Biochemist: This site poses a problem of mixed chemistry: a binder must cover hydrophobic side chains on helices and a strand while accommodating the charges around them. The target is an ABM domain-containing protein from Methanobacteriaceae, and the binder is a nanobody.

Target: MIIVNATITAKPGKRDELISKSQDLIKATRLEPGCISYNLYASTEDEDALVMIEQWENKEVLDTHMQTEHFKAFGVAIGDILAEELGIDLYSAEKV

Starting nanobody: EVQLVESGGGLVQAGGSLRLSCVASGIGASLSFMAWYRQPPGNERDWVATIIGRLVTYADSVKGRFTVSRDNAKNTLYLQMNSLEPEDTATYYCWDVLKDIWGQGTLVTVSS

Co-folded model of the target and the binder:
Amino acid sequence: MIIVNATITAKPGKRDELISKSQDLIKATRLEPGCISYNLYASTEDEDALVMIEQWENKEVLDTHMQTEHFKAFGVAIGDILAEELGIDLYSAEKV
Amino acid sequence: EVQLVESGGGLVQAGGSLRLSCVASGIGASLSFMAWYRQPPGNERDWVATIIGRLVTYADSVKGRFTVSRDNAKNTLYLQMNSLEPEDTATYYCWDVLKDIWGQGTLVTVSS
């Protein structure tokens, strides 16, 4: 199983816009074969900080996800409202 | 505004190697979410590889032969192409996904 923590920092005042622009991505991604879970979370302590926590069956289905039209469209849509580069952490994991 | 300039294309014999460069310049230039595409003569652009942070993914047709790397100090994305085949003949483009900006392309011709 692959776990992805994608840290997203919005520009001040852009958090709700980022959440709104993520909805089509989330909905479409959950329908992809091999997507176990795909959820966006907002920090309770930093109003500009969000994380997408993702679970994928393997690296191959994650690779397929990154070439989808909904993933590319999301990248284009949020480019103007990010304060920092995306933080991507990848883990190979098993549930204990 | 950000500009992308590809270079390193040329004529190479089958089995050969080339390294392409994509130099990003301008205010806000970043290599955090980039892709390589190629357009064979008379065809549509095909996806080659994507890099997000440290994660790199490749099209099946280039896995094991092509490698993406980057030098953040030079704001340069690289595509190392080994074991080139005539089917790899195309104009190669880099794409900044977050800014939706494409380079002008660099032509690679692979002869038999």
């Amino acid at each position: 199983m692959i776990i992805v923590n994608a840290t997203i920092t919005a520009k001040p005042g852009k958090r709700d816009e980022l959440i709104s622009k993520s909805q089509d991505l989330i909905k479409a991604t959950r329908l992809e074969p091999g997507c176990i879970s795909y959820n966006l979370y907002a920090s309770t302590e930093d109003e500009d900080a969000l994380v997408m926590i993702e679970q994928w069956e393997n690296k191959e289905v994650l690779d397929t996800h990154m070439q989808t039209e909904h993933f590319k469209a999301f990248g284009v849509a949020i480019g103007d409202i990010l304060a920092e580069e995306l933080g991507i952490d990848l883990y190979s994991a098993e549930k204990v | 505004e950000v500009q992308l300039v590809e270079s390193g294309g040329g004529l190479v014999q089958a089995g050969g190697s080339l390294r392409l460069s994509c130099v990003a310049s301008g205010i806000g230039a970043s290599l955090s979410f980039m892709a390589w595409y190629r357009q064979p003569p008379g065809n549509e652009r095909d996806w080659v590889a994507t890099i997000i942070g440290r994660l790199v993914t490749y099209a099946d047709s280039v896995k094991g032969r092509f490698t993406v790397s980057r030098d953040n100090a030079k704001n340069t994305l690289y595509l190392q192409m080994n074991s080139l085949e005539p089917e790899d003949t195309a104009t190669y483009y880099c794409w900044d996904v977050l800014k939706d900006i494409w380079g002008q392309g660099t032509l690679v011709t692979v002869s038999s």

Structural biologist: Structures and binding effects here are model predictions, so experiments might disagree. Numbering is sequential along each chain. Every residue we name from 59 to 90 is the target's, and all others are the binder's. Each mutant is compared with the parent sequence, the best design up to that point.

Biochemist: S32 in CDR1 lies against target E85, and L55 in CDR2 against K59, M66 and L90. Do S32→N and L55→F tighten or loosen binding?

Structural biologist: Loosen it, by prediction. No reliable pose emerges. The aromatic ring may crowd the leucine's niche, but either substitution could be responsible.

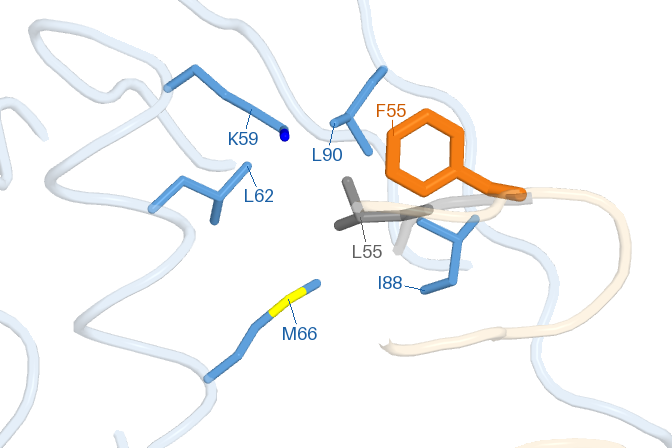
L55→F near target K59, M66 and L90, with the old side chain gray, the new one orange and target residues blue. Dashes in these pictures mark polar contacts in a single prediction; the discussion ignores those that don't recur across predictions.

Biochemist: I52 in CDR2 touches M66 and I88, while L98 in CDR3 covers G75, G79 and L82. How does I52→N with L98→H compare with the parent sequence?

Structural biologist: Its predicted affinity is a close match. H98 keeps those neighbours and hydrogen-bonds to the G75 backbone, whereas N52 only grazes F71 and I88. W47 and T50 gain hydrogen bonds to Q67, and S30 loses one to E85. Gains and losses may cancel.

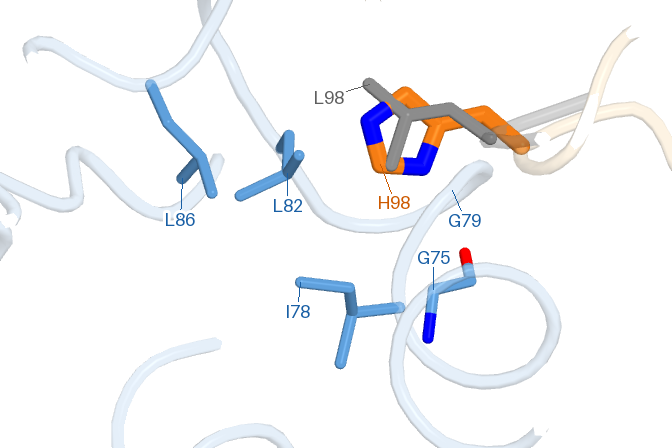
L98→H beside target G75, G79 and L82.

Biochemist: D100 in CDR3 rests on target V76. Does D100→W, with L98→S at the glycine patch, outperform the parent sequence?

Structural biologist: No, it is predicted to underperform, and its placement is uncertain. Serine probably covers the glycines poorly, or tryptophan may be too bulky.

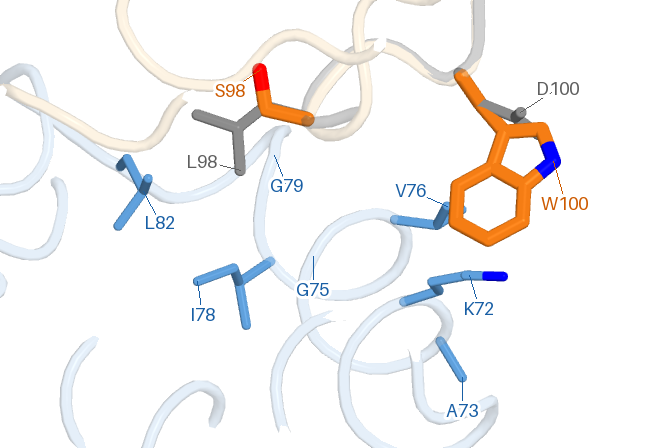
L98→S and D100→W overlaid on the earlier pose, near target G75, V76, G79 and L82.

Biochemist: Is complex formation favoured by S32→D, beside E85, together with I52→V, beside M66 and I88?

Structural biologist: The predictions show little change. V52 touches M66, F71 and I88, and L55 reaches L62. D32 hydrogen-bonds to the L86 backbone but brings negative charge close to E85, perhaps offsetting any gain. S30 loses its bond to E85.

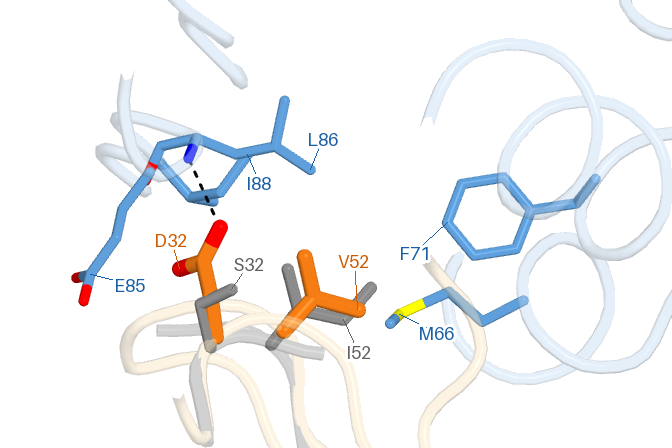
I52→V and S32→D near target M66, F71, E85, L86 and I88.

Biochemist: W95 in CDR3 lies across K72 and V76. What happens to binding with W95→R, plus L55→Y at the M66 and L90 contact?

Structural biologist: It is predicted to loosen, with no dependable pose. Arginine could be repelled by K72, and a ring at 55 is again suspect, though neither is tested alone.

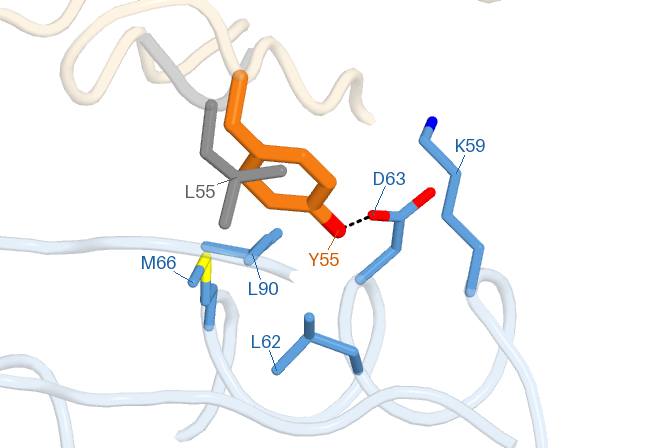
L55→Y near target K59, M66 and L90.

Biochemist: F33 in CDR1 meets target F71. How does F33→N compare in affinity?

Structural biologist: It falls far short in the predictions, and the model cannot place it confidently. This lone substitution suggests that F71 needs a hydrophobic partner, which a small amide cannot supply.

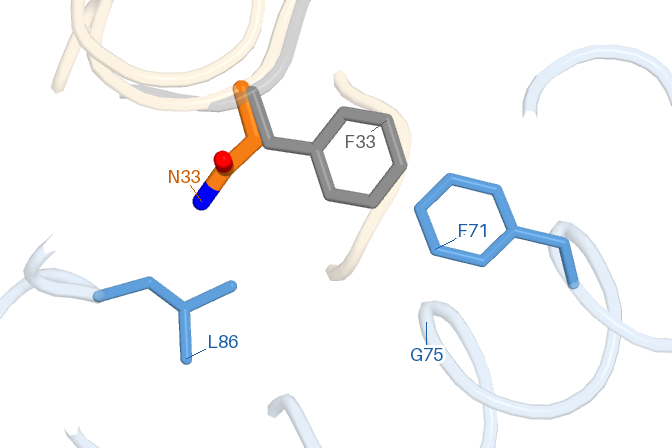
F33→N overlaid on the earlier pose, near target F71, G75 and L86.

Biochemist: T57 in CDR2 sits against D63 and M66 on a target helix. Does T57→A outperform the parent sequence?

Structural biologist: Yes, by a large predicted margin, and it becomes the parent sequence. A57 keeps both neighbours, L55 gains L62, and I52 loses M66. Those shifts hardly explain the size of the gain, although a smaller side chain may let the loop settle against the helix.

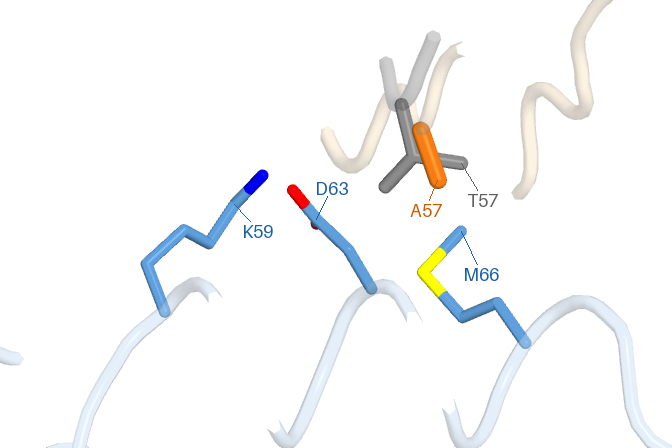
T57→A beside target K59, D63 and M66.

Biochemist: G28 in CDR1 has no stable target contact, and I52 now touches F71, L86 and I88. Do G28→N and I52→V favour the complex?

Structural biologist: They are predicted to favour it, and both carry forward. V52 trades L86 for M66, while N28 still makes no lasting contact. Valine may fit this hydrophobic cluster better, but I cannot divide the credit.

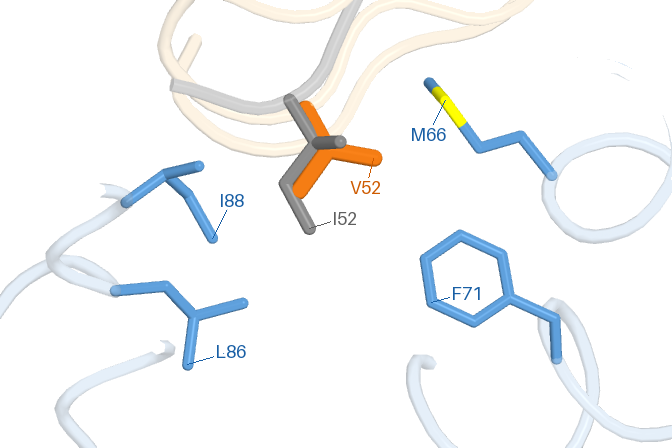
I52→V among target M66, F71, L86 and I88.

Biochemist: G53 in CDR2 just brushes I88, and V97 in CDR3 touches G75. Is binding tighter or looser with G53→R and V97→I?

Structural biologist: Tighter in the model, so both join the parent sequence. R53 forms a salt bridge with E85, hydrogen-bonds to the L86 backbone and lies along I88. I97 adds K72, F33 reaches L86, and T50 touches M66 and bonds to its backbone. Charge pairing and fuller packing may both contribute.

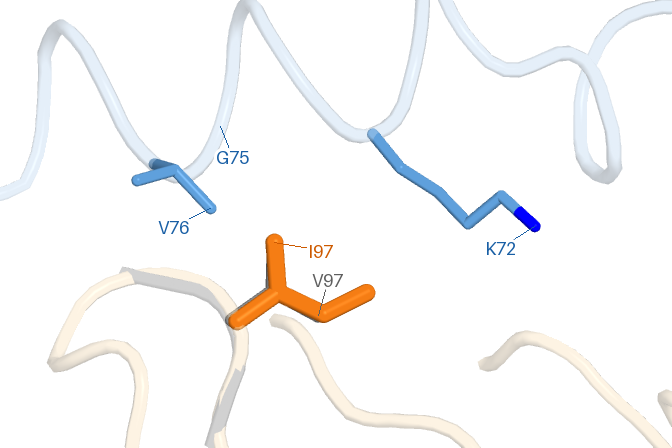
V97→I beside target K72, G75 and V76.

Biochemist: With I97 on K72 and G75, and D100 on V76, how does I97→F with D100→E compare?

Structural biologist: Its predicted affinity falls far short. Both keep their neighbours, but hydrogen bonds vanish from Y37 to K72, T50 to the M66 backbone and R54 to the I88 backbone. The extra bulk may push the binder out of position.

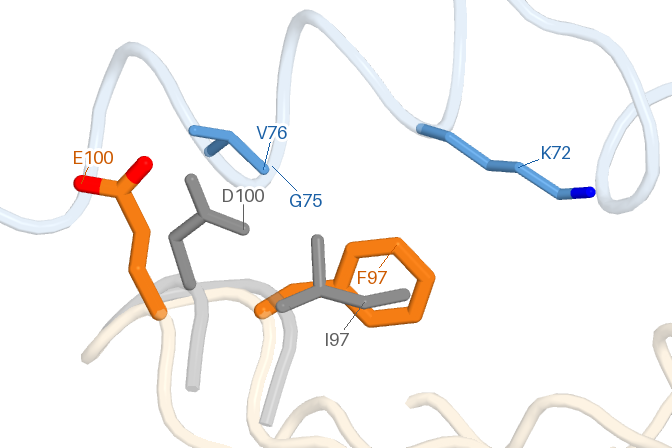
I97→F and D100→E near target K72, G75 and V76.

Biochemist: L55 now contacts M66, I88 and L90, and L98 still covers G75, G79 and L82. Does L55→V with L98→Y outperform the parent sequence?

Structural biologist: No, it is expected to underperform. Y98 keeps the same partners, but V55 loses I88. The F33–L86, T50–M66 and R53–I88 packing also goes. Valine may be too short, or tyrosine may shift the pose.

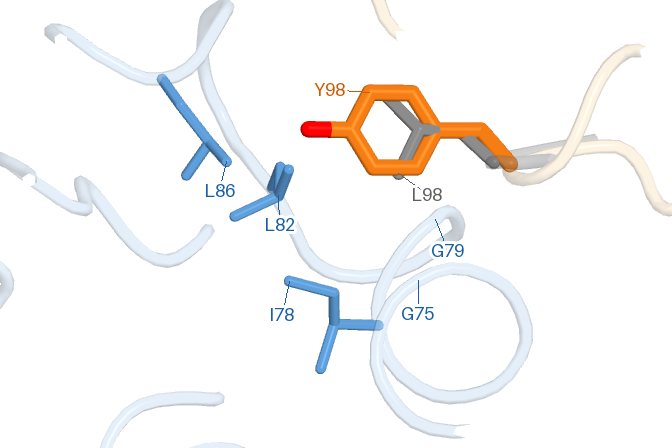
L98→Y beside target G75, G79 and L82.

Biochemist: S32 touches E85, and R53 engages E85, L86 and I88. Do S32→E and R53→G favour complex formation?

Structural biologist: They disfavour it in the predictions. E32 bonds to the L86 backbone but puts like charge beside E85. G53 gives up the arginine's salt bridge and hydrogen bond, while F33 loses L86 and T50 loses M66. Poorer charge matching is a plausible cause.

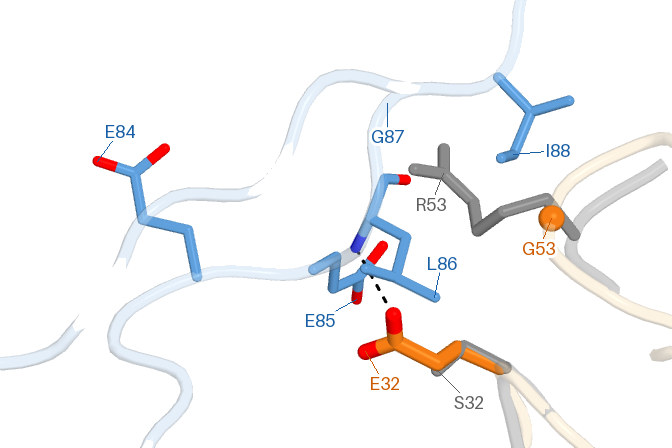
R53→G and S32→E near target E85, L86 and I88.

Biochemist: Take L55→I, against M66, I88 and L90, and L98→I, against G75, G79 and L82. Does binding tighten or loosen?

Structural biologist: The model has it loosening sharply. I55 retains its partners, and I98 loses only L82, which explains little of so large a drop. Branching nearer the backbone may fit poorly at one or both positions.

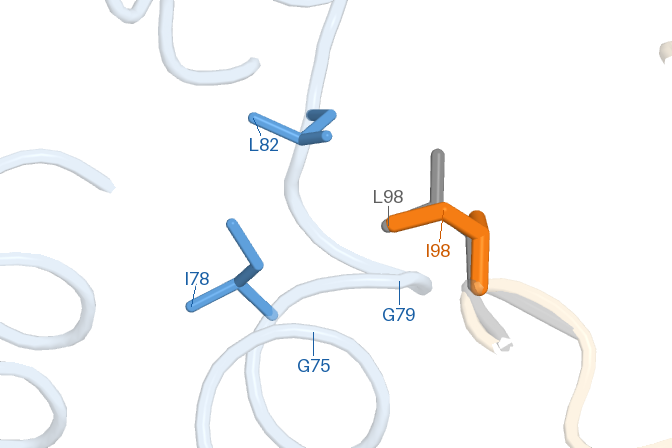
L98→I near target G75, G79 and L82.

Biochemist: F33 touches F71, G75 and L86. R54 in CDR2 bonds to the I88 backbone and forms a salt bridge with D89. How does F33→I with R54→Q compare?

Structural biologist: It closely matches the parent sequence in predicted affinity, so neither is adopted. I33 keeps F71 and L86, though V52 loses F71. Q54 preserves the backbone bond and packs against I88. The ring and the D89 salt bridge both seem dispensable in this combination.

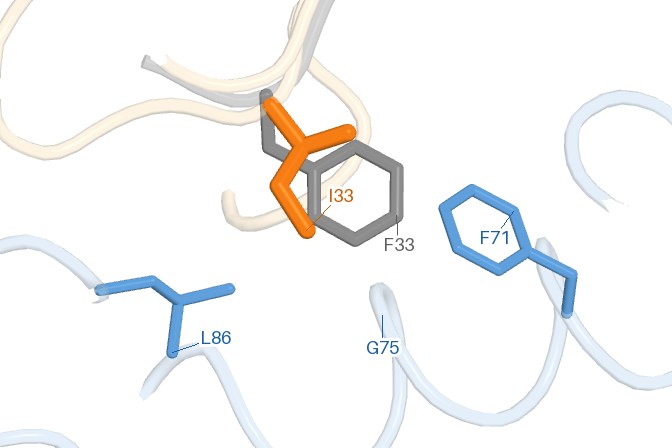
F33→I near target F71, G75 and L86.

Biochemist: V56 in CDR2 hydrogen-bonds to K59 through its own backbone. Does V56→M, with S32→K beside E85, outperform the parent sequence?

Structural biologist: No, it is predicted to do much worse. M56 keeps that bond and K32 gains a salt bridge with E85, so the contacts do not account for the loss. Complementary charge is no guarantee of improvement.

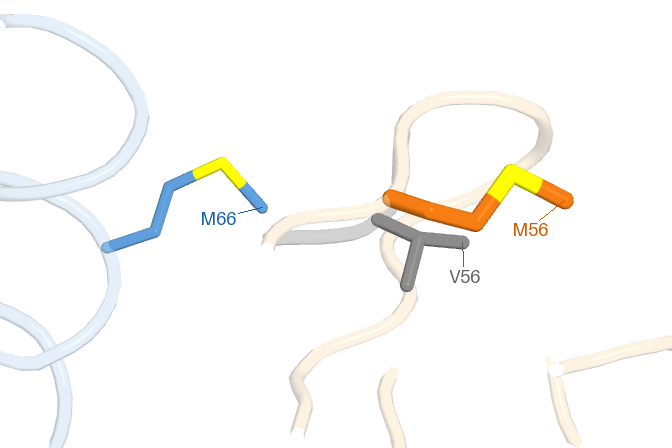
V56→M near target M66.

Biochemist: Is the complex favoured by F33→L, at F71, G75 and L86, together with I97→S, at K72 and G75?

Structural biologist: It is strongly disfavoured in the model. L33 loses L86, and S97 swaps K72 for V76. L31 gains E84 and E85, but S32 leaves E85, and L98 leaves G75 and L82. Since isoleucine seems tolerated at 33, I suspect the serine, without being able to isolate it.

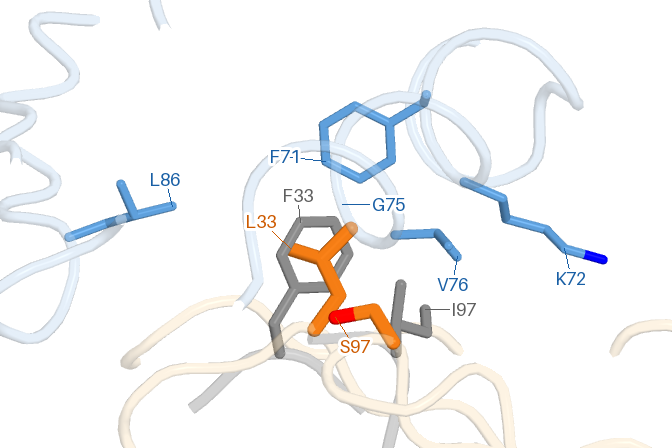
F33→L and I97→S near target F71, K72, G75, V76 and L86.

Biochemist: What about S32→E alone, at the E85 contact: tighter or looser?

Structural biologist: Much looser, by prediction. E32 bonds to the L86 backbone but sits close to E85, and T50 loses its bond to the M66 backbone. Repulsion is plausible, yet aspartate is tolerated in an earlier pair and the lysine mutant fares badly, so length may matter too. The contacts leave unexplained why the penalty is milder alongside R53→G.

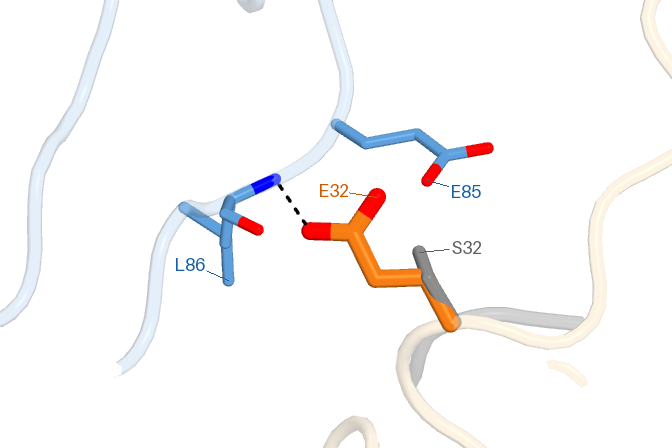
S32→E beside target E85 and L86.

Biochemist: S30 in CDR1 now only skims E85, while F33 contacts F71, G75 and L86. How does S30→P with F33→P compare?

Structural biologist: It falls far short in predicted affinity, with no trustworthy pose. The prolines may distort CDR1, and the ring that covers F71 is gone.

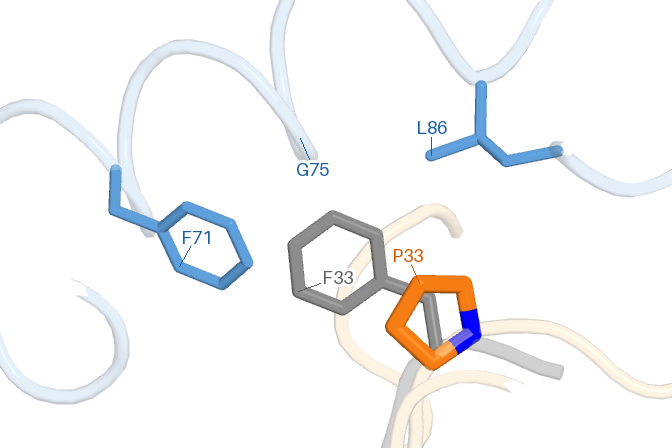
F33→P near target F71, G75 and L86.

Biochemist: Which design is best overall?

Structural biologist: The one carrying G28→N, I52→V, G53→R, T57→A and V97→I. It is predicted to bind far better than the starting nanobody, with a confidently modelled interface.

Final nanobody: EVQLVESGGGLVQAGGSLRLSCVASGINASLSFMAWYRQPPGNERDWVATIVRRLVAYADSVKGRFTVSRDNAKNTLYLQMNSLEPEDTATYYCWDILKDIWGQGTLVTVSS

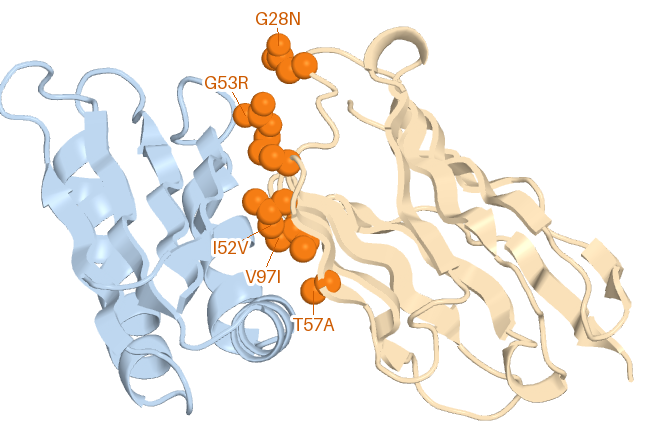
The final complex, with the target pale blue, the binder pale orange and side chains that differ from the start as orange spheres.

Biochemist: What does this target want from a binder?

Structural biologist: The predictions favour closely fitted hydrophobic side chains: phenylalanine, or perhaps isoleucine, at 33 against target F71, and valine at 52 and leucine at 55 against M66 and I88. Alanine at 57 gives the clearest single gain. Along the target helix from K72 to G79, they favour keeping W95, I97, L98 and D100.

At the edges, they favour arginine at 53 to pair with E85, a backbone hydrogen bond from 54 to I88, and a small serine at 32. Framework Y37 and W47 contact K72 and Q67, though neither is varied.

They argue most directly against asparagine at 33 and glutamate at 32. On evidence from paired substitutions only, they also discourage rings at 55, isoleucine at both 55 and 98, extra bulk at 97 and 100, serine at 97 or 98, and prolines in CDR1.